Editing an antibody Fv against a Rieske iron-sulfur subunit

The target is the ubiquinol-cytochrome c reductase iron-sulfur subunit from Alcanivorax, or possibly one domain of it: MALEEHSGELRDPDSDVNQQPDYARNAVRSIRDDIFVAVGICTHLGCVPNYEPDGRAEVKHALFFCPCHGSKFDLAGRVFKGVPAPTNLIIPPHQYLGNNVLEIGSDATTS

The starting binder is an antibody Fv: VH: EVQLQQSGAELVKPGASVKLSCTASGFKISDYQVHWVKQRPEQGLEWIGRIRPSDGDTKYDPKFQGKATITADTSSNSAYLQLSSLTSEDTAVYYCSRRSKKGRLDYWGQGTLVTVSA VL: DIQMTQSPSSLSASLGGKVTITCKASQDLRNYLAWYQHKPGKGPRLLIHYASRLEPGIPSRFSGSGSGRDYSFSISNLEPEDIATYYCLQDDIGYTFGGGTKLEIK

Structure prediction before any mutation:
Amino acid sequence: MALEEHSGELRDPDSDVNQQPDYARNAVRSIRDDIFVAVGICTHLGCVPNYEPDGRAEVKHALFFCPCHGSKFDLAGRVFKGVPAPTNLIIPPHQYLGNNVLEIGSDATTS
Amino acid sequence: EVQLQQSGAELVKPGASVKLSCTASGFKISDYQVHWVKQRPEQGLEWIGRIRPSDGDTKYDPKFQGKATITADTSSNSAYLQLSSLTSEDTAVYYCSRRSKKGRLDYWGQGTLVTVSA
Amino acid sequence: DIQMTQSPSSLSASLGGKVTITCKASQDLRNYLAWYQHKPGKGPRLLIHYASRLEPGIPSRFSGSGSGRDYSFSISNLEPEDIATYYCLQDDIGYTFGGGTKLEIK
């Protein structure tokens, strides 16, 4: 899905609020563009957003939807305008240890 | 080649207003943010504020609320800084800068000197 | 507001020498600290971002280090073109510049 097509609907499309490590500060908020890693906690009051592949509410494409108060996030975890959550989802420290191992919670921060 | 070209020096009287321009080439300002920075010799550099030209969203340092107004015109690929109610403390060089997709102020204009003198 | 204290305010050094400039923040910057070179008549030039990452095209004799509240910037093998004023910039929460360091070469 083309994340840029919906950037006008987002509260913080440029990630002005630092909710990701420096290496994930990009349009897909990821190290690899085929895998997205995020903390599954809504930034409003800490409910768990659900993956909604067919959309939810007035959104007709895949998104993350928080059922508690209706906050919406795109597939890079960027929060929509007009929802209670104030910031994008948190991207945790992470790194790839070869092609098939993903470590979450730590990274090569010495780089 | 990415460049930001700023308007020429201004000599203005106290109480007046001035509008500075910053024209981009090599990129579209609608794809980035444009930031403004003030430089006084004894004070160094101070961040004034920024605009996201795609939707017009602005943010200002509290010290410049009411002093500075930042606008943009995507059709001319330009951003503007208006300074109102000028005093001698507004005498400075003003820079525009682009915020990269990674959040860095990576390209800067050459600066515009504003001199406020009676 | 984050306060940035840059030291020293000026320094003088010999060609081929090494200088170190420091910036101290009022709170943890999480490495969101950049270093700029500023020469008269030109806009600032980004040298280092994220505390230690050298920008493309910047010579390796420029370096940055530090974490938390305490950051350092060094220039080794000083050259005449390094005569400039250097600034740190915190870009974690908003933007705050250090007071600057004017470098002169004898």

The site is mostly loop, running from Pro13 to Arg25 and including the acidic Asp14, Asp16 and Asp22. Binder residues carry H: for the heavy chain or L: for the light, numbered sequentially along each chain, and target residues have no prefix. Structures and outcomes alike are computed, so a prediction, not an assay, decides each verdict. Each round edits the reference, the best design so far, and is compared with it.

Round 1 puts arginine in place of L:Asn31 and tryptophan in place of L:Tyr32. Against the target, the pair makes for an essentially unchanged binder in the prediction. The tyrosine lies against Asn18 and hydrogen-bonds to the Gln20 backbone. The larger indole also reaches Pro21, Asp22 and Arg25 but loses that bond, while the arginine only grazes Thr109. Gains and losses may cancel, and neither edit is kept.

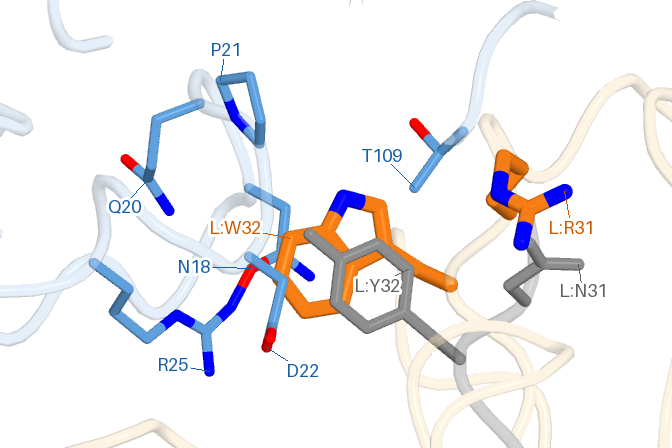
Arginine at L:31 and tryptophan at L:32 with Asn18, Gln20, Pro21, Asp22, Arg25 and Thr109, showing old side chains in gray, new ones in orange and target residues in blue. Here and below, any dashes link polar atoms that lie close in one sampled model; the description keeps to bonds found in a majority of the models.

Round 2 tries serine in place of L:Arg30 and phenylalanine in place of L:Tyr50. The predicted call is reduced binding, and the reference stands. The arginine brushes Asn18, and the tyrosine rests on Asp22. The variant has no reliable pose, so the cost could lie in the shortened side chain, the missing hydroxyl or both.

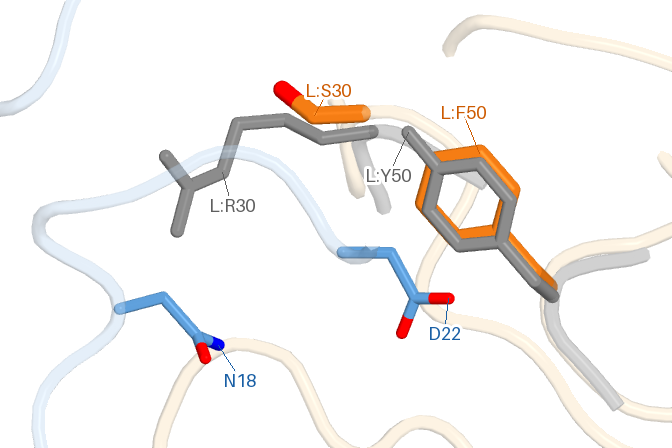
Serine at L:30 and phenylalanine at L:50, with Asn18 and Asp22.

Round 3 combines aspartate in place of L:Tyr32 with phenylalanine in place of L:Tyr50. After these edits, the predicted affinity is lower, and both are dropped. No dependable pose emerges. Aspartate removes the ring that covers Asn18 and brings negative charge toward an acidic loop, a plausible penalty, although the phenylalanine may share the blame.

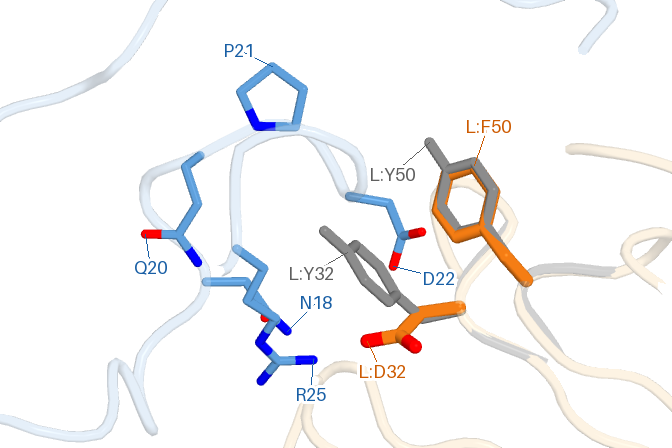
Aspartate at L:32 and phenylalanine at L:50, laid onto the reference pose beside Asn18, Gln20, Pro21, Asp22 and Arg25.

Round 4 uses arginine in place of L:Asn31 and phenylalanine in place of L:Asp92. The calculations indicate that the pair favors complex formation, and it becomes the reference. The asparagine has no steady contact, whereas the arginine settles against Thr109. The aspartate hydrogen-bonds to Asn18, and the phenylalanine keeps a backbone bond there while laying its ring against the residue. Elsewhere, H:Arg52 leaves Pro13 for a salt bridge with Asp14, H:Lys59 pairs with Asp16, and the H:Asp55 bridge to Lys81 disappears. Added packing and less negative charge may both help, but this round cannot divide the credit.

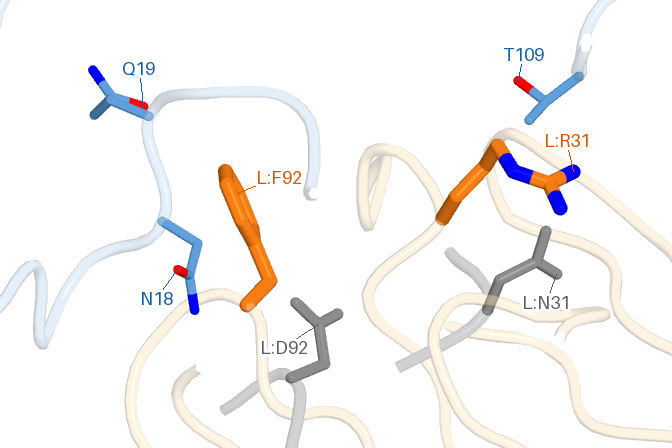
Arginine at L:31 and phenylalanine at L:92, with Asn18, Gln19 and Thr109.

Round 5 sets lysine in place of L:Arg30 and leucine in place of L:Phe92. Judged against the reference, the pair confers greatly diminished predicted binding and is discarded. In the reference, L:Arg30 hydrogen-bonds to Gln19 and leans on Ile90, while L:Phe92 covers Asn18. The variant cannot be placed with confidence, suggesting that preserving charge and hydrophobicity is not enough when two flat groups are lost.

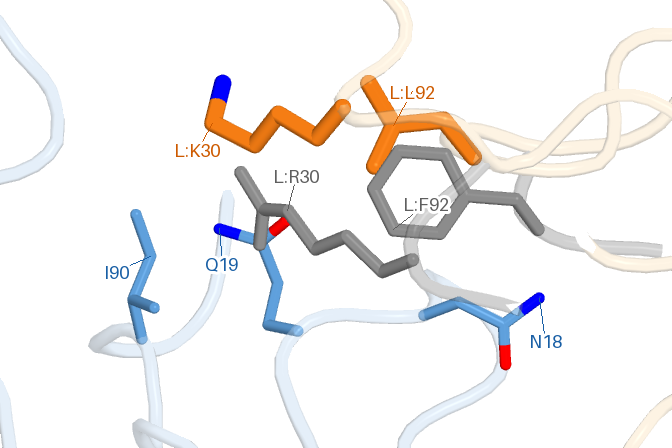
Lysine at L:30 and leucine at L:92, with Asn18, Gln19 and Ile90.

Round 6 introduces asparagine in place of H:Gly103 and glutamate in place of H:Arg104. These make for a much worse predicted binder and are not kept. The original residues only skim Arg25 and Asp22, respectively, so lost contacts hardly explain why no convincing pose remains. Glutamate may repel Asp22, or the third heavy-chain loop may need glycine's flexibility.

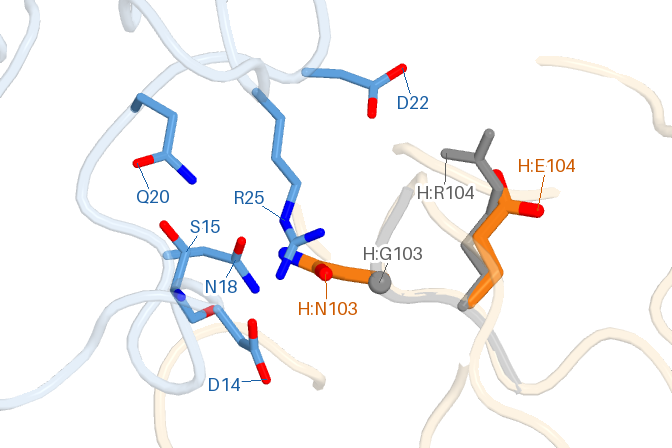
Asparagine at H:103 and glutamate at H:104, laid onto the reference pose beside Asp14, Ser15, Asn18, Gln20, Asp22 and Arg25.

Round 7 tests threonine in place of L:Arg30. The predicted call is sharply reduced binding, with no trustworthy pose, so the arginine stays. Threonine is probably too short to reach both Gln19 and Ile90. The serine and lysine results are consistent with a need for arginine's length and guanidinium group, but only this round isolates the position.

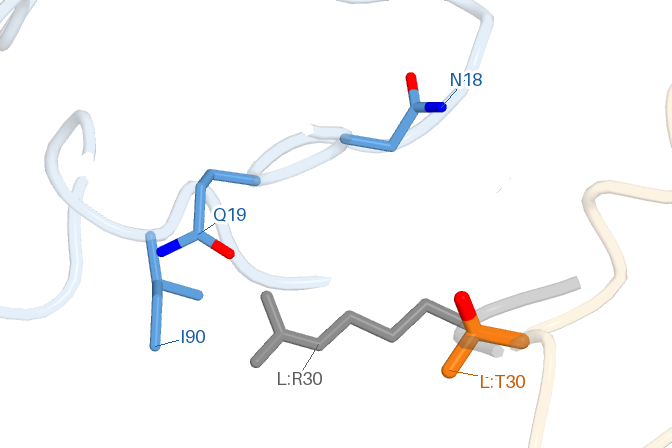
Threonine at L:30, with Asn18, Gln19 and Ile90.

Round 8 puts proline in place of H:Arg99. After this edit, the modelled affinity is much lower, and the reference is retained. The arginine hydrogen-bonds to the Asp14 backbone and forms a salt bridge with Asp16, despite the like charge of Arg25 nearby. Proline can do neither and may also distort the loop, which could explain why the complex finds no settled arrangement.

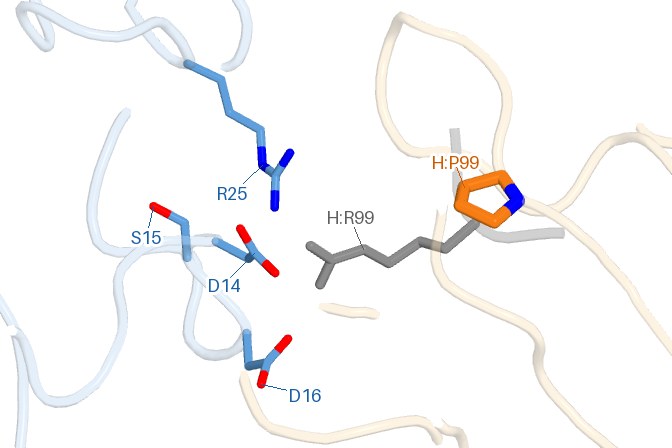
Proline at H:99, laid onto the reference pose beside Asp14, Ser15, Asp16 and Arg25.

Round 9 tries asparagine in place of L:Phe92. The calculations indicate that it strongly disfavors complex formation, and it is dropped. No reliable pose is found. Asparagine could in principle keep the backbone bond to Asn18, so the missing ring is the likelier cause, although the contacts do not explain why the similarly sized aspartate permits a pose in the starting design.

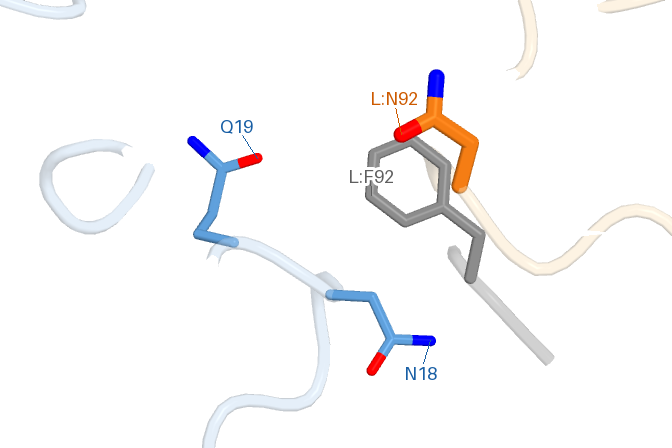
Asparagine at L:92, with Asn18 and Gln19.

Round 10 tests serine in place of L:Asp91. Judged against the reference, it confers far weaker predicted binding, and the aspartate stays. This residue hydrogen-bonds to Asn18 through its backbone, which serine shares, so the contacts do not account for the loss of a credible pose. The carboxylate may help hold the binder's own loops in shape.

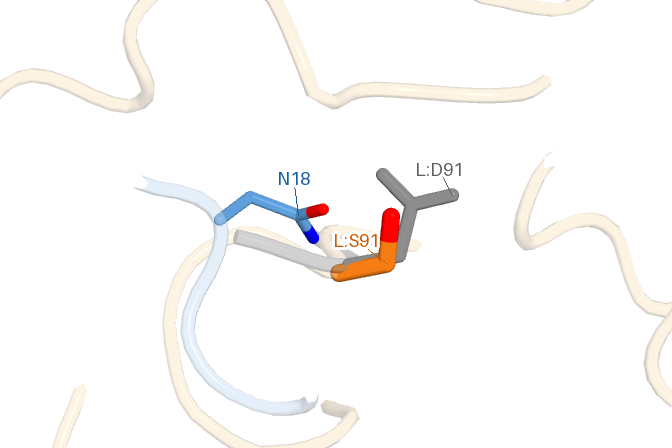
Serine at L:91, with Asn18.

Round 11 combines histidine in place of L:Tyr32 with asparagine in place of L:Tyr50. The pair makes for a far worse predicted binder and is set aside. Between them, the tyrosines cover Asn18, Gln20, Pro21 and Asp22 and hydrogen-bond to the target backbone. The smaller replacements give no dependable pose, perhaps because they cannot span this stretch, though their separate effects are unknown.

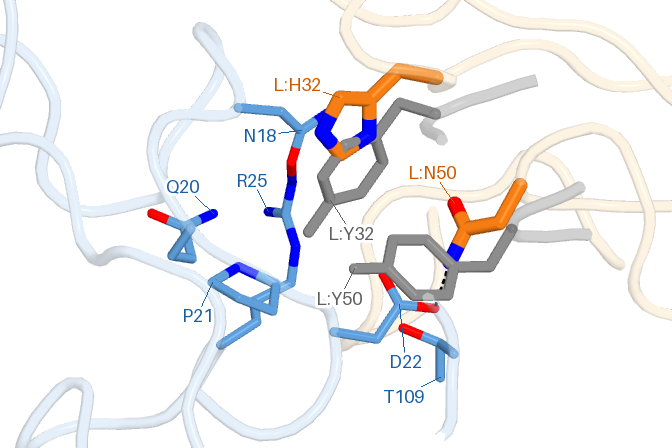
Histidine at L:32 and asparagine at L:50, with Asn18, Gln20, Pro21, Asp22, Arg25 and Thr109.

Round 12 puts tryptophan in place of L:Tyr32. The predicted call is enhanced binding, and this becomes the reference. The indole keeps the packing on Asn18 and Gln20 and the bond to the Gln20 backbone. It gives up a bond to the Asp22 backbone but spreads over Pro21, Asp22 and Arg25, and L:Arg53 now also presses against Asp22. The broader surface probably supplies the gain. This design differs from the round 1 variant only in having L:Phe92, which supports that residue's value and suggests that an edit's worth depends on its neighbors.

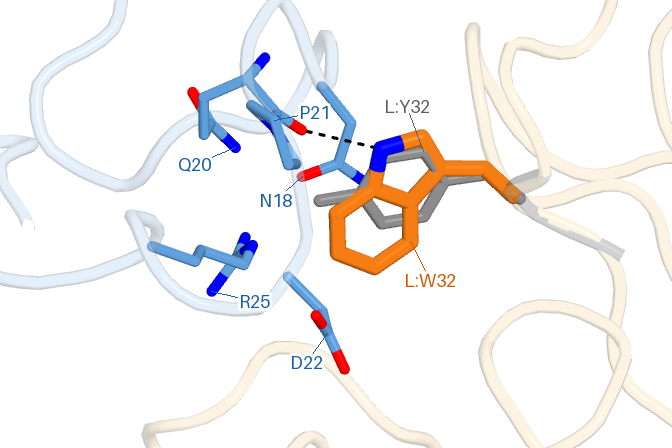
Tryptophan at L:32, with Asn18, Gln20, Pro21, Asp22 and Arg25.

Round 13 introduces asparagine in place of L:Ile93 and leucine in place of L:Gly94. After these edits, the predicted affinity is higher, and both are carried forward. Asparagine rests on Val17 as isoleucine does. Where glycine scarcely meets Asp16, leucine packs against it and forms a backbone-to-backbone hydrogen bond, and L:Phe92 now reaches Val17 too. The third light-chain loop appears to fit the target more closely, but neither edit is tested alone.

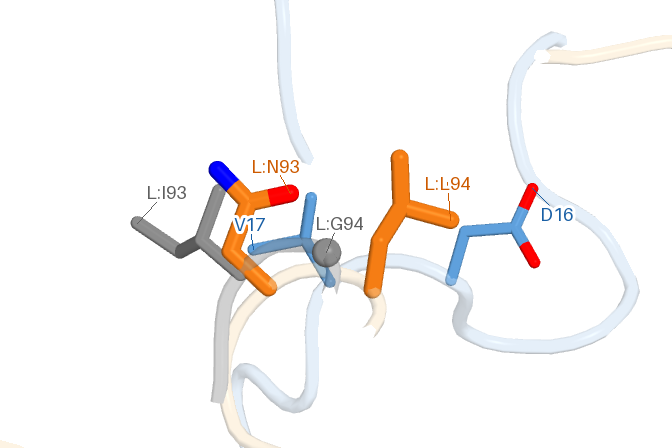
Asparagine at L:93 and leucine at L:94, with Asp16 and Val17.

Round 14 uses leucine in place of H:Arg50 and lysine in place of L:Arg53. The calculations indicate that the pair disfavors complex formation, so the reference stands. Leucine forfeits a salt bridge to Asp16 and hardly reaches it. Lysine keeps the bridge to Asp22 but loses arginine's packing there. The pose shifts, and L:Phe92 parts from Val17. A looser hold on either aspartate could be responsible.

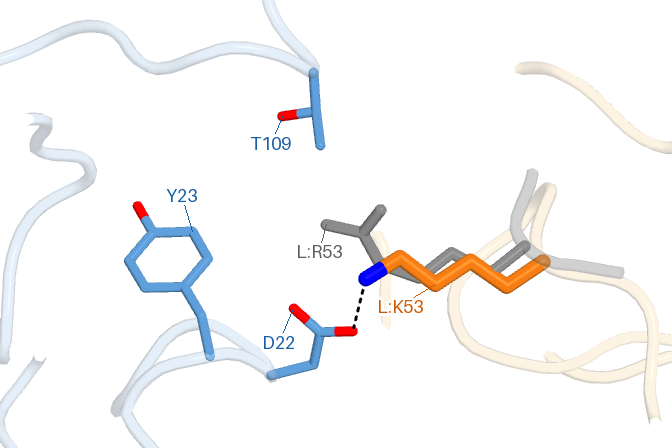
Lysine at L:53, with Asp22, Tyr23 and Thr109.

Round 15 tests glutamate in place of L:Tyr50. Judged against the reference, it confers diminished predicted binding and is not kept. A ring lying on Pro21 and Asp22 gives way to a negative charge near Asp22. H:Lys102 and H:Arg104 engage that aspartate, but L:Arg31 loses Thr109, and L:Trp32 loses its Gln20 bond and Asp22 packing. Repulsion and lost ring contact apparently outweigh the new interactions.

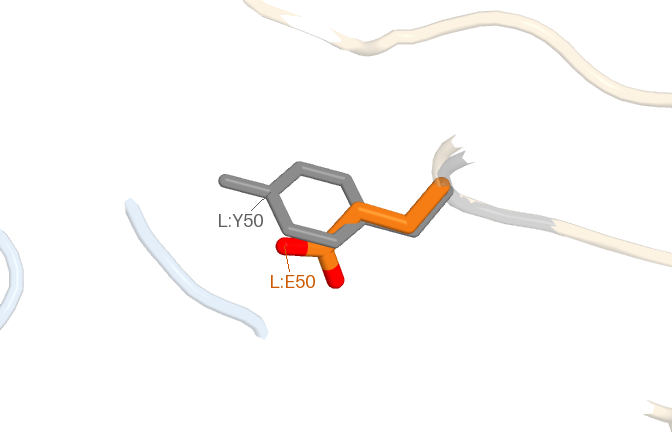
Glutamate at L:50, with the old binder laid onto the new pose and no target residue close enough to draw.

Round 16 sets asparagine in place of H:Arg99 and lysine in place of L:Tyr50. These make for a much worse predicted binder, with no reliable pose, and are discarded. Asparagine cannot form the salt bridge to Asp16, and lysine, although its charge complements Asp22, offers no ring for Pro21. Either loss would fit the earlier results at these positions.

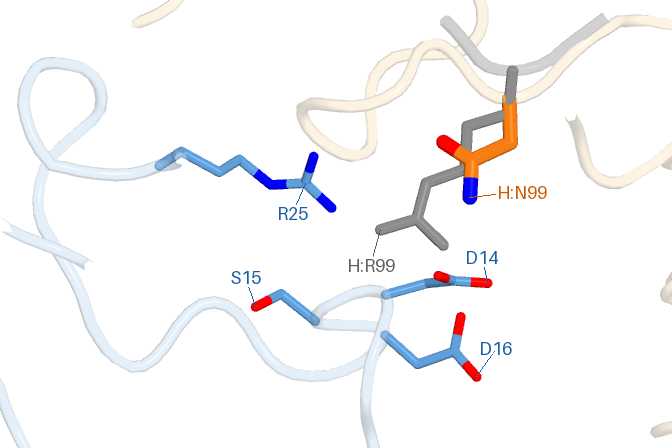
Asparagine at H:99, laid onto the reference pose beside Asp14, Ser15, Asp16 and Arg25.

The best design is that of round 13, carrying L:Arg31, L:Trp32, L:Phe92, L:Asn93 and L:Leu94 with an unchanged heavy chain. It is predicted to bind far better than the start, with moderate confidence in the modelled interface. Its sequence is: VH: EVQLQQSGAELVKPGASVKLSCTASGFKISDYQVHWVKQRPEQGLEWIGRIRPSDGDTKYDPKFQGKATITADTSSNSAYLQLSSLTSEDTAVYYCSRRSKKGRLDYWGQGTLVTVSA VL: DIQMTQSPSSLSASLGGKVTITCKASQDLRRWLAWYQHKPGKGPRLLIHYASRLEPGIPSRFSGSGSGRDYSFSISNLEPEDIATYYCLQDFNLYTFGGGTKLEIK

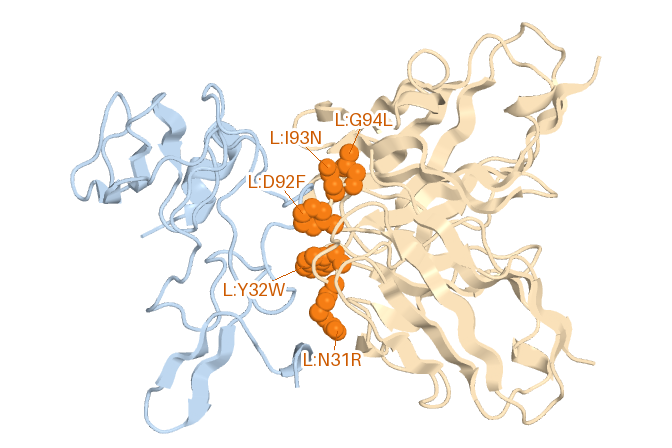
The whole final complex, with the target pale blue, the binder pale orange and side chains that differ from the start as orange spheres.

Against this target, the predictions favor positive charge around the aspartates and broad rings over the loop between them. H:Arg50, H:Lys59 and H:Arg99 pair with Asp16, H:Arg52 with Asp14, and L:Arg53 with Asp22. Phenylalanine at L:92, tryptophan at L:32 and tyrosine at L:50 cover the stretch from Val17 to Asp22. At the edges, arginine at L:30 reaches Gln19 and Ile90, and arginine at L:31 meets Thr109. The backbone at L:91, L:92 and L:94 bonds to Asn18 and Asp16, with aspartate preferred over serine at L:91 and the asparagine-leucine pair favored at L:93 and L:94. The predictions argue against shrinking the aromatic side chains, replacing the arginines at L:30 and H:99, adding acid near Asp22, or assuming that a residue with few contacts is free to change.